Student: The target is a bacterial NUDIX hydrolase, and the binder is a nanobody, with each chain numbered straight through from its first residue.
Target sequence: MHDYPYHIVAVMGVVTNSEGRILLVKTERRGWEPLGGQVEAGENLIEALQREILEESGCTVTVDKLVGVYSNPAPPPKLIFAFSCSHAAGEPQPSHETSDAGWFTPEEALQMVVHQPQHVRLRDVLSHNESIIYRSYTTNPYQVLYEKRF
Starting binder sequence: QVQLVESGGGSVQAGGSLRLSCAASGNTNSVIVVGWFRQAPGKEREGVAALGIGNLKTYYADSVKGRFTVSLDNAKNTVYLQMNSLKPEDTALYYCAAAERPAGGKYLEPSSYDYWGQGTQVTVSA

A model of the two together, with the target as the first chain:
């Protein structure tokens, strides 16, 4: 039994197919959103991301680049890793966690993802160059506390 | 299930201004675009303006460009239509509508929308 500080660790993936379309899923809580979820004990970030994408959409992917690291230090603190991904196999299908899934153009995806922290992370991945984004932020309201590119 | 309630309608003389409000409630997390439509007696419902919730992209009918402005107050889940320089031909019942899926930029078309309000009357006298 340990009394250590902790963070919720999560991953997010922006999945692109060969036509340049973005995979989104629809949830009751967030509406349309990119794929991802919390990292479980015993798996690394890549394993967690591939597992969540498969569970939420029925798709398999390759994970391409780490795009950003996002830190919300307010309790409960969160550390989110965002990746670009390429679709490998499977057709998007809803799951018990998602009511819809599909491929959308980048312009459509930026219109559809209305939850602001996710919208900004989606934009980061879609505009990604060689640098990795570090951003610390709050929610309610959304505010950027610190940002640097590495 | 999204409920939309319009308010702010009324009577005004030509050249005047009104601000309409569209308040959204229910499962609004999936709403991606809110549109404003109007219908005069004996005419078909026509698109006036629309706003993308995530990207804040705006769409305007040619007849209202430069006079009407659409905006969002996220904290109140409310979209506004500011109508300036009103003309008698702007007289109509104004509706707000919400869409949950992309429509290829056709957000002034009624068929692009899943939910509709009851409407608020705007009357512009000469």
């Amino acid at each position: 039994m340990h009394d250590y500080p902790y963070h919720i660790v999560a991953v997010m993936g922006v999945v692109t197919n060969s036509e340049g379309r973005i995979l989104l899923v629809k949830t009751e809580r967030r509406g349309w959103e990119p794929l991802g979820g919390q990292v479980e004990a015993g798996e690394n970030l890549i394993e967690a991301l591939q597992r969540e994408i498969l569970e939420e959409s029925g798709c398999t992917v390759t994970v391409d680049k780490l795009v950003g690291v996002y830190s919300n230090p307010a309790p409960p603190p969160k550390l989110i890793f965002a990746f670009s991904c390429s679709h490998a196999a499977g057709e998007p299908q809803p799951s018990h966690e998602t009511s819809d899934a599909g491929w959308f153009t980048p312009e459509e995806a930026l219109q559809m993802v209305v939850h602001q922290p996710q919208h900004v992370r989606l934009r980061d991945v879609l505009s990604h160059n060689e640098s990795i984004i570090y951003r610390s932020y709050t929610t309610n309201p959304y505010q950027v506390l610190y940002e640097k590119r590495f | 299930q999204v409920q939309l309630v319009e308010s702010g309608g009324g009577s005004v003389q030509a050249g005047g201004s009104l601000r309409l409000s569209c308040a959204a409630s229910g499962n609004t997390n999936s709403v991606i675009v809110v549109g404003w439509f109007r219908q005069a007696p004996g005419k078909e419902r026509e698109g006036v303006a629309a706003l993308g919730i995530g990207n804040l992209k705006t769409y305007y009918a040619d007849s209202v460009k430069g006079r009407f402005t659409v905006s969002l107050d996220n904290a109140k889940n409310t979209v506004y239509l500011q109508m300036n320089s009103l003309k008698p031909e702007d007289t109509a019942l104004y509706y707000c509508a919400a869409a949950e899926r992309p429509a290829g930029g056709k957000y002034l078309e009624p068929s692009s929308y899943d939910y509709w309000g009851q409407g608020t009357q705007v009357t512009v006298s000469a």

Tutor: Every structure and outcome we discuss is computed by a prediction model, and no experiment has confirmed any of it.

Student: The first step makes three swaps together: Ile53Trp in the binder's second loop, and Arg101Leu and Tyr107Thr in its third. Ile53 packs against the target's Val114, Tyr107 packs on and hydrogen-bonds to the target's Gln111, and Arg101 has no lasting contact. Does the trio help or hurt?

Tutor: Hurts, and by a large margin, in the prediction. The model finds no trustworthy placement for the variant, so there are no new contacts to read. Thr is smaller than Tyr and has no ring, which may cost contact with Gln111, but the three swaps can't be separated. The baseline stays as it was.

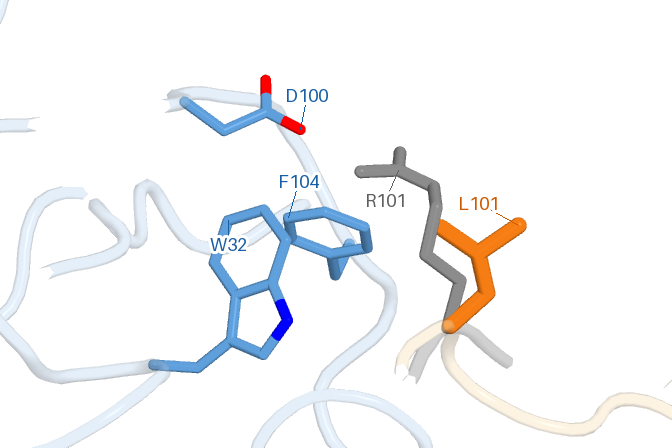
Arg101Leu laid onto the earlier design's pose, with the old side chain gray, the new one orange and the target's Trp32, Asp100 and Phe104 blue. The close-ups each come from a single predicted structure, whose polar contacts are dashed; the discussion ignores those that don't recur across predictions.

Student: Next is Pro102Met, in the third loop. Pro102 nestles against the target's Phe104, Glu108 and Met112. Would the Pro102Met variant hurt the binder's grip on the target?

Tutor: Yes, it is predicted to weaken binding greatly, and the binder's position becomes uncertain. Met is apolar too, so lost greasiness is an unlikely cause. Its longer, more flexible chain may simply suit this spot less than compact Pro. The swap is dropped.

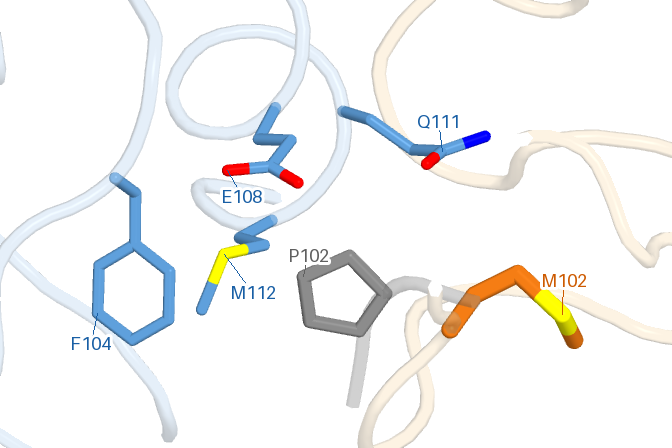
Pro102Met laid onto the earlier design's pose, beside the target's Phe104, Glu108, Gln111 and Met112.

Student: This step changes three neighbors in the first loop: Ser30Asp, Ile32Arg and Val33Ile. Ser30 only grazes the target's Lys26, Thr27 and Gly31, Ile32 packs on Met112, and Val33 on Gln111. I'm curious whether the set leaves the target bound more firmly than the baseline does.

Tutor: No, far less firmly, by the model's reckoning. Again no reliable pose emerges. Arg32 would put a charge where apolar Ile met apolar Met112, a plausible problem, though the other two swaps may share the blame. The baseline is unchanged.

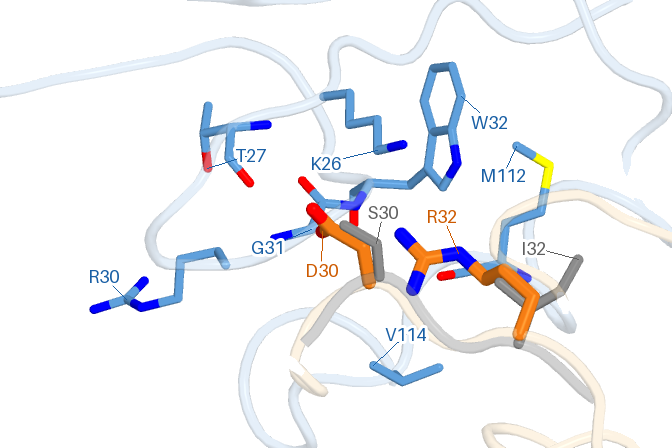
Ile32Arg and Ser30Asp laid onto the earlier design's pose, near the target's Lys26, Thr27, Arg30, Gly31, Trp32, Met112 and Val114.

Student: Now Ile53Asp alone. The old Ile53 packs on the target's Val114. Does Ile53Asp help or hurt?

Tutor: Hurts, with a large predicted loss and no dependable pose. Asp is charged and Val114 is greasy, so the likely reason is a lost apolar contact. Ile53 stays.

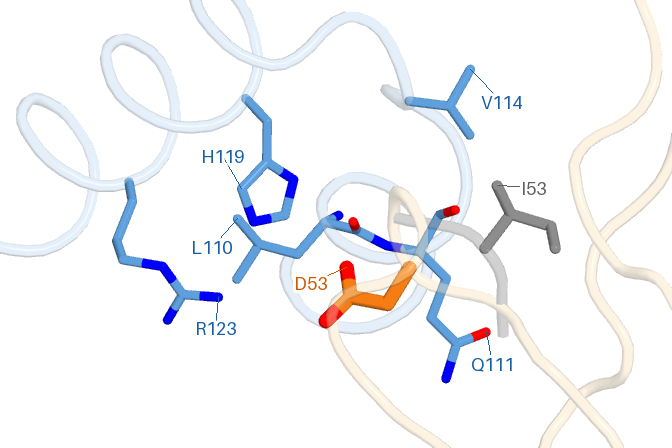
Ile53Asp, with the target's Leu110, Gln111, Val114, His119 and Arg123.

Student: Three swaps again, one per loop: Ile32Arg, Tyr59His and Tyr107Pro. Ile32 rests on the target's Met112, while both Tyr residues hydrogen-bond to its Gln111 and Tyr107 also packs there. Would this variant hurt the binder's grip?

Tutor: Yes, the model expects much weaker binding and can't place the variant with confidence. Pro's side chain can't hydrogen-bond as Tyr107's does, and Arg32 again brings charge to an apolar contact. Either could matter, and nothing here isolates them. The baseline holds.

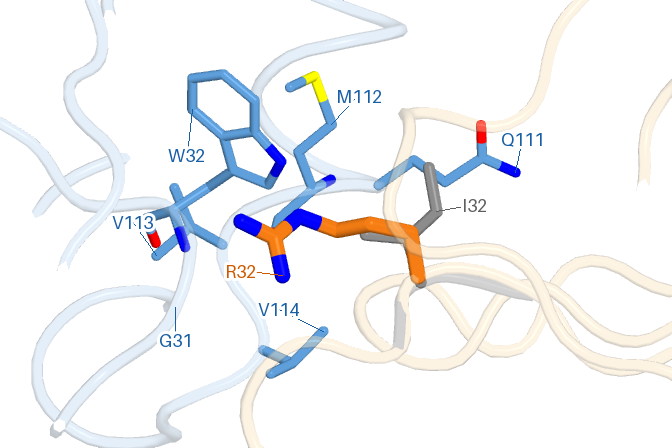
Ile32Arg laid onto the earlier design's pose, near the target's Gly31, Trp32, Gln111, Met112, Val113 and Val114.

Student: This step combines Asn29His in the first loop with Glu100Phe and Arg101Trp in the third. Asn29's side chain hydrogen-bonds to the backbone of the target's Arg29 and packs on Arg29 and Arg30. Glu100 forms a salt bridge with Lys26, and its backbone hydrogen-bonds to Trp32. Arg101 has no steady contact. I'd like to know whether the target is held more firmly than by the baseline.

Tutor: No, much less firmly, as predicted, and the pose is lost. Phe has no charge to pair with Lys26, so the missing salt bridge is a reasonable suspect, but only one of three. None of the swaps is kept.

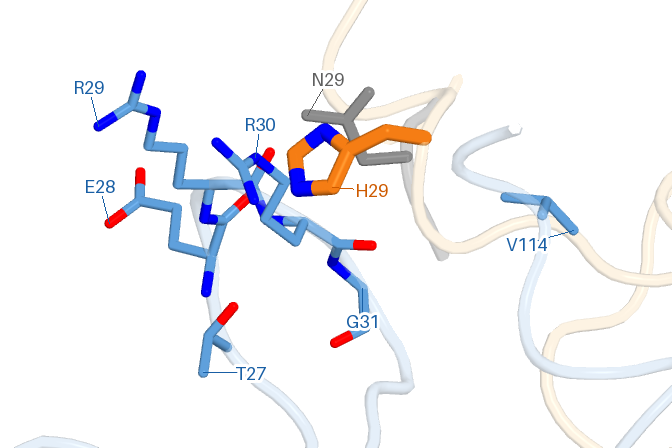
Asn29His laid onto the earlier design's pose, with the target's Thr27, Glu28, Arg29, Arg30, Gly31 and Val114.

Student: Back to position 53, with Ile53Leu. Ile53 still packs on the target's Val114. Does Ile53Leu help or hurt?

Tutor: Helps, by a clear predicted margin, so Leu53 joins the baseline. Leu53 packs on Val114 just as Ile did, and the neighboring Gly54 gains a backbone-to-backbone hydrogen bond with Gln111. Leu keeps the apolar character and size, and its different shape may let the loop settle better.

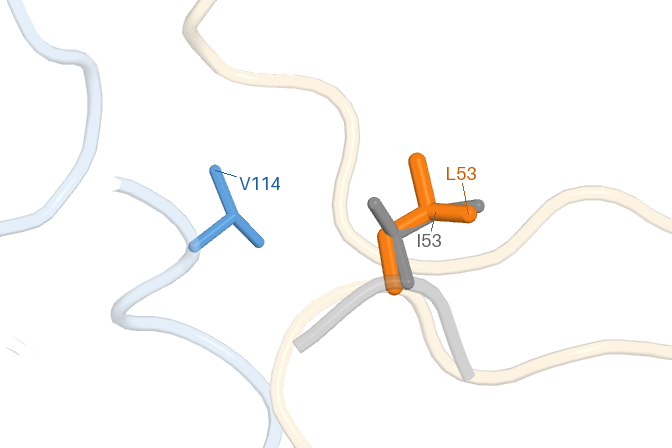
Ile53Leu beside the target's Val114.

Student: With Leu53 in place, the next swap is Val33Ala in the first loop. Val33 packs on the target's Gln111. Would the Val33Ala variant hurt the binder's grip?

Tutor: Yes, a large loss is predicted, with no pose to rely on. Ala is smaller, so it probably gives up some of the packing on Gln111. Val33 remains.

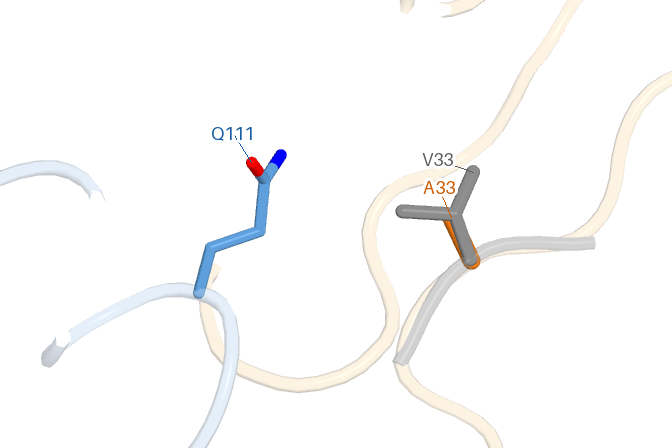
Val33Ala near the target's Gln111.

Student: Then Pro102Trp. Pro102 still sits against the target's Phe104, Glu108 and Met112. I'm curious whether a big aromatic leaves the target bound more firmly than the baseline does.

Tutor: No, far less firmly in the prediction, and the model can't settle on a pose. Trp is much bulkier than Pro and may not fit. Met failed here as well, so being apolar isn't enough at this position. Pro102 stays.

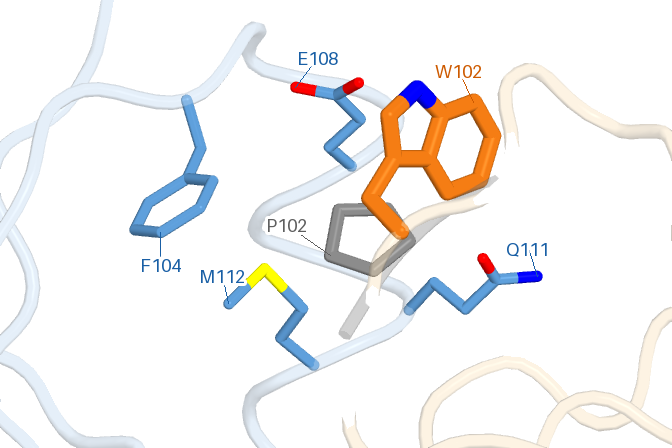
Pro102Trp laid onto the earlier design's pose, beside the target's Phe104, Glu108, Gln111 and Met112.

Student: Next, Gly54Ala in the second loop. Gly54 has that backbone-to-backbone hydrogen bond with the target's Gln111, and its backbone also bonds to His119. Does Gly54Ala help or hurt?

Tutor: Neither: predicted binding is about the same, so the baseline keeps Gly54. Ala54 packs on Gln111 and Val114, but the packing of Val33 and Asn55 on Gln111 disappears, as does Lys57's salt bridge with Glu107. The new apolar contact probably offsets those losses.

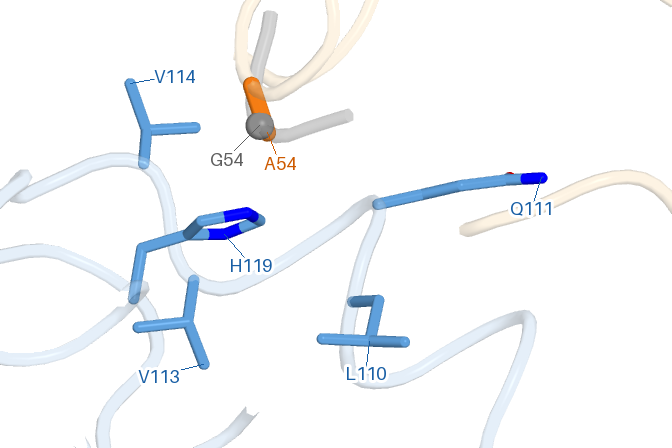
Gly54Ala with the target's Leu110, Gln111, Val113, Val114 and His119.

Student: Position 33 again, now Val33Arg. Val33 packs on the target's Gln111. Would the Val33Arg variant hurt the binder's grip?

Tutor: Yes, it is expected to weaken binding severely, with no confident placement. Arg is long and charged where a modest apolar side chain sat, so size, charge or both may be to blame. Val33 is retained.

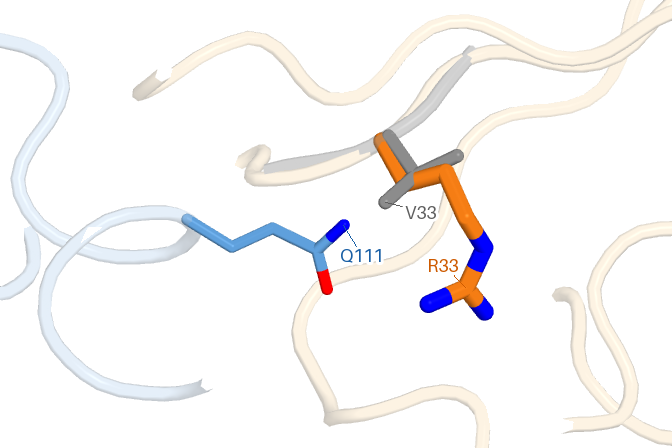
Val33Arg laid onto the earlier design's pose, near the target's Gln111.

Student: Now Gly52Ser, in the second loop. Gly52 makes only slight contact with the target's Gln111. Is the target bound more firmly with Ser there than in the baseline?

Tutor: No, the prediction is much less firm, and the pose dissolves. So slight a contact doesn't explain so large a loss. Perhaps there is no room for any side chain there, but that is a guess. Gly52 stays.

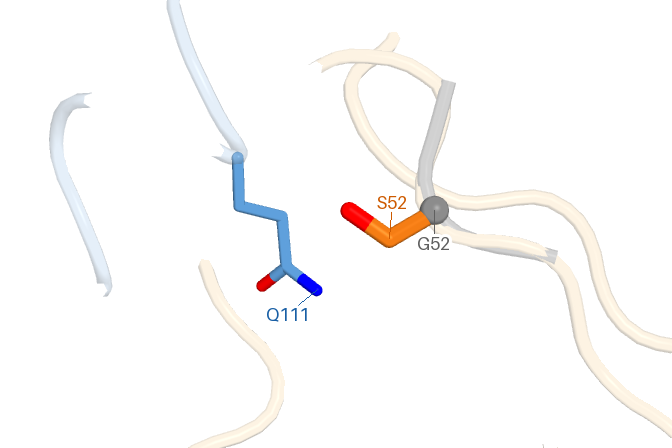
Gly52Ser laid onto the earlier design's pose, near the target's Gln111.

Student: Next is Arg101Tyr in the third loop. In the current baseline, Arg101 packs on the target's Trp32 and forms a salt bridge with Asp100. Does Arg101Tyr help or hurt?

Tutor: Hurts, with a large predicted drop and no clear pose. Tyr can still offer a ring to Trp32, but it lacks the positive charge that pairs with Asp100, which is the likelier loss. Arg101 is kept.

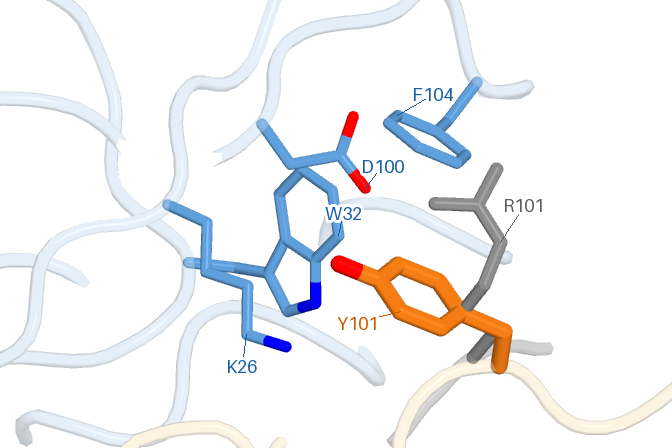
Arg101Tyr laid onto the earlier design's pose, with the target's Lys26, Trp32, Asp100 and Phe104.

Student: Then Ser30Tyr, in the first loop. Ser30 just brushes the target's Lys26, Thr27, Gly31 and Trp32. Would the Ser30Tyr variant hurt the binder's grip?

Tutor: Yes, the model predicts far weaker binding and no firm pose. Tyr is much larger than Ser, and this tight stretch may not accommodate it. The baseline is unaltered.

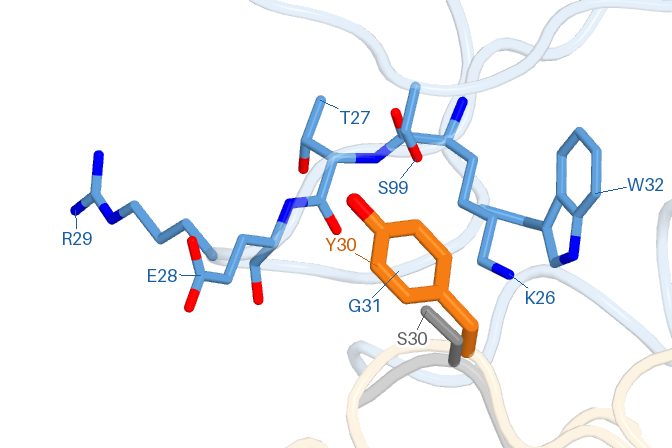
Ser30Tyr laid onto the earlier design's pose, near the target's Lys26, Thr27, Glu28, Arg29, Gly31, Trp32 and Ser99.

Student: This step joins Lys57Thr in the second loop with Gly104Leu and Gly105Asp in the third. Lys57 forms a salt bridge with the target's Glu107, while the two Gly residues have no lasting contact. I'm curious whether the trio holds the target more firmly than the baseline does.

Tutor: Yes, far more firmly, according to the prediction, and all three swaps carry forward. Leu104 packs on Glu107 and Glu108, and its backbone hydrogen-bonds to Gln111, as does Ala103's. Pro102 now packs on Gln111 too. Thr57 and Asp105 touch nothing steadily, and Lys57's salt bridge is gone, along with Val33's packing on Gln111, Asn29's on Arg30 and Gly54's bond with Gln111. The new Leu104 contacts probably outweigh these losses, though the trio was tested only as a set.

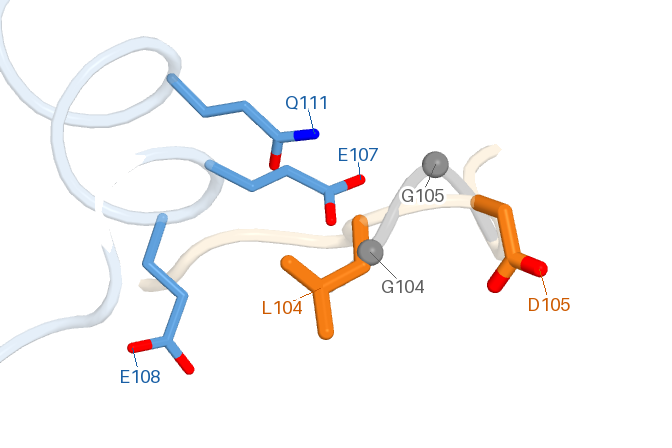
Gly104Leu and Gly105Asp, with the old binder laid onto the new pose, beside the target's Glu107, Glu108 and Gln111.

Student: On this new baseline, Val33Ala returns. Val33 no longer has a steady contact with the target. Does Val33Ala help or hurt now?

Tutor: Helps, by a clear predicted margin, so Ala33 is carried forward. Ala33 touches nothing steadily either, but Asn55 now packs on Leu110 and Tyr107 on Gln111. With no contact left to lose at 33, the smaller side chain may give its neighbors more freedom to settle. The same swap failed when Val33 was packed on Gln111.

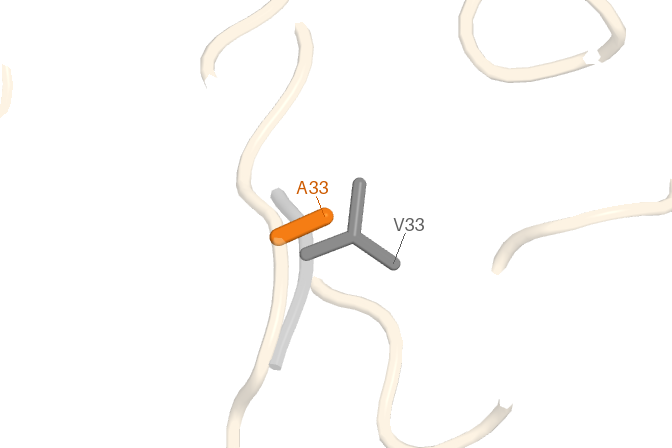
Val33Ala, with no target residue close enough to be drawn.

Student: Now Leu104Arg. Leu104 packs on the target's Glu107 and Glu108, and its backbone hydrogen-bonds to Gln111. Would the Leu104Arg variant hurt the binder's grip?

Tutor: Yes, badly, in the prediction. Arg104 only skims Glu108 and Gln111. Ile32 also loses its packing on Gln111, and the backbones of Leu53 and Gly54 lose their hydrogen bonds to Gln116. A positive charge near two Glu residues sounds favorable, but it apparently doesn't replace Leu's packing. Leu104 stays.

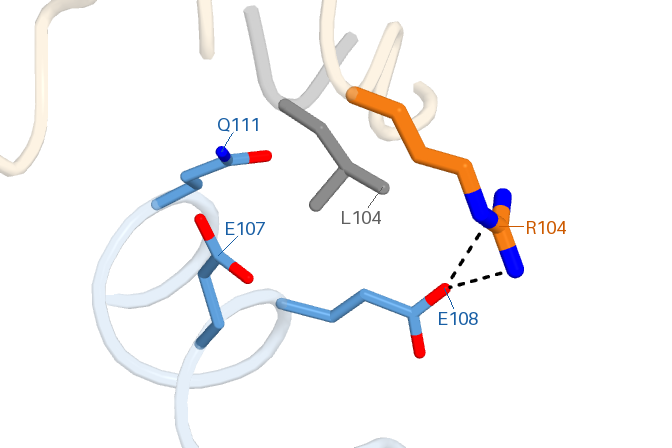
Leu104Arg beside the target's Glu107, Glu108 and Gln111.

Student: So which design is the overall best?

Tutor: The one carrying Ile53Leu, Lys57Thr, Gly104Leu, Gly105Asp and Val33Ala, predicted to bind far better than the start.
Final binder sequence: QVQLVESGGGSVQAGGSLRLSCAASGNTNSVIAVGWFRQAPGKEREGVAALGLGNLTTYYADSVKGRFTVSLDNAKNTVYLQMNSLKPEDTALYYCAAAERPALDKYLEPSSYDYWGQGTQVTVSA

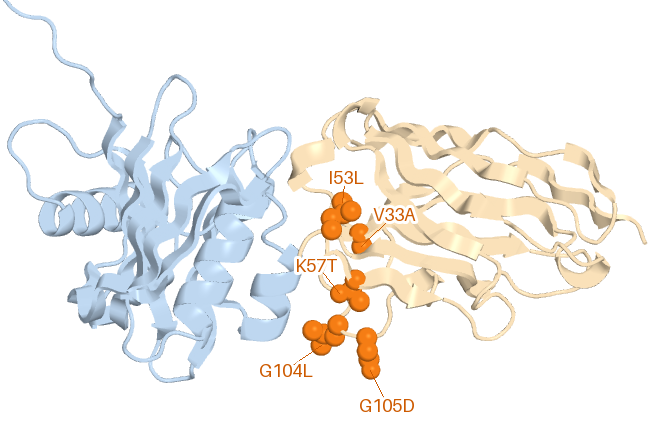
The whole final complex, with the target pale blue, the binder pale orange and the side chains that differ from the start shown as orange spheres.

Student: What does this target want from a binder, then?

Tutor: The predictions favor a binder built around the target's helix from Glu107 to Gln116, with Gln111 at its center, and the nearby Val114. Position 104 wants an apolar Leu, and Arg is a poor substitute. Position 53 wants a mid-sized aliphatic side chain against Val114, with Leu ahead of Ile and a charged Asp to be avoided. Position 102 wants compact Pro, since both Met and Trp fail.

Student: And the rest of the first and third loops?

Tutor: Ile32 packs on Gln111, Met112 and Val114, so an apolar residue looks right, though Arg there was tried only alongside other swaps. The same doubt covers Tyr107, which packs on and hydrogen-bonds to Gln111, and Asn29, which bonds to the backbone of Glu28 and Arg29. Arg101 is best left alone, as is small Ser30.

Student: What about the positions with little or no contact?

Tutor: They still matter. Gly52 doesn't tolerate Ser, while Gly54 accepts Ala without gain. Position 33 depends on its surroundings: Ala is favored only once the third loop has changed, and Arg was rejected before that. Asn55 is worth keeping for its contacts with Leu110, His119 and Arg123. Lys57's salt bridge with Glu107 seems expendable, at least when Leu104 arrives with it. Overall, the predictions favor well-fitted apolar packing along this helix over adding charge or bulk.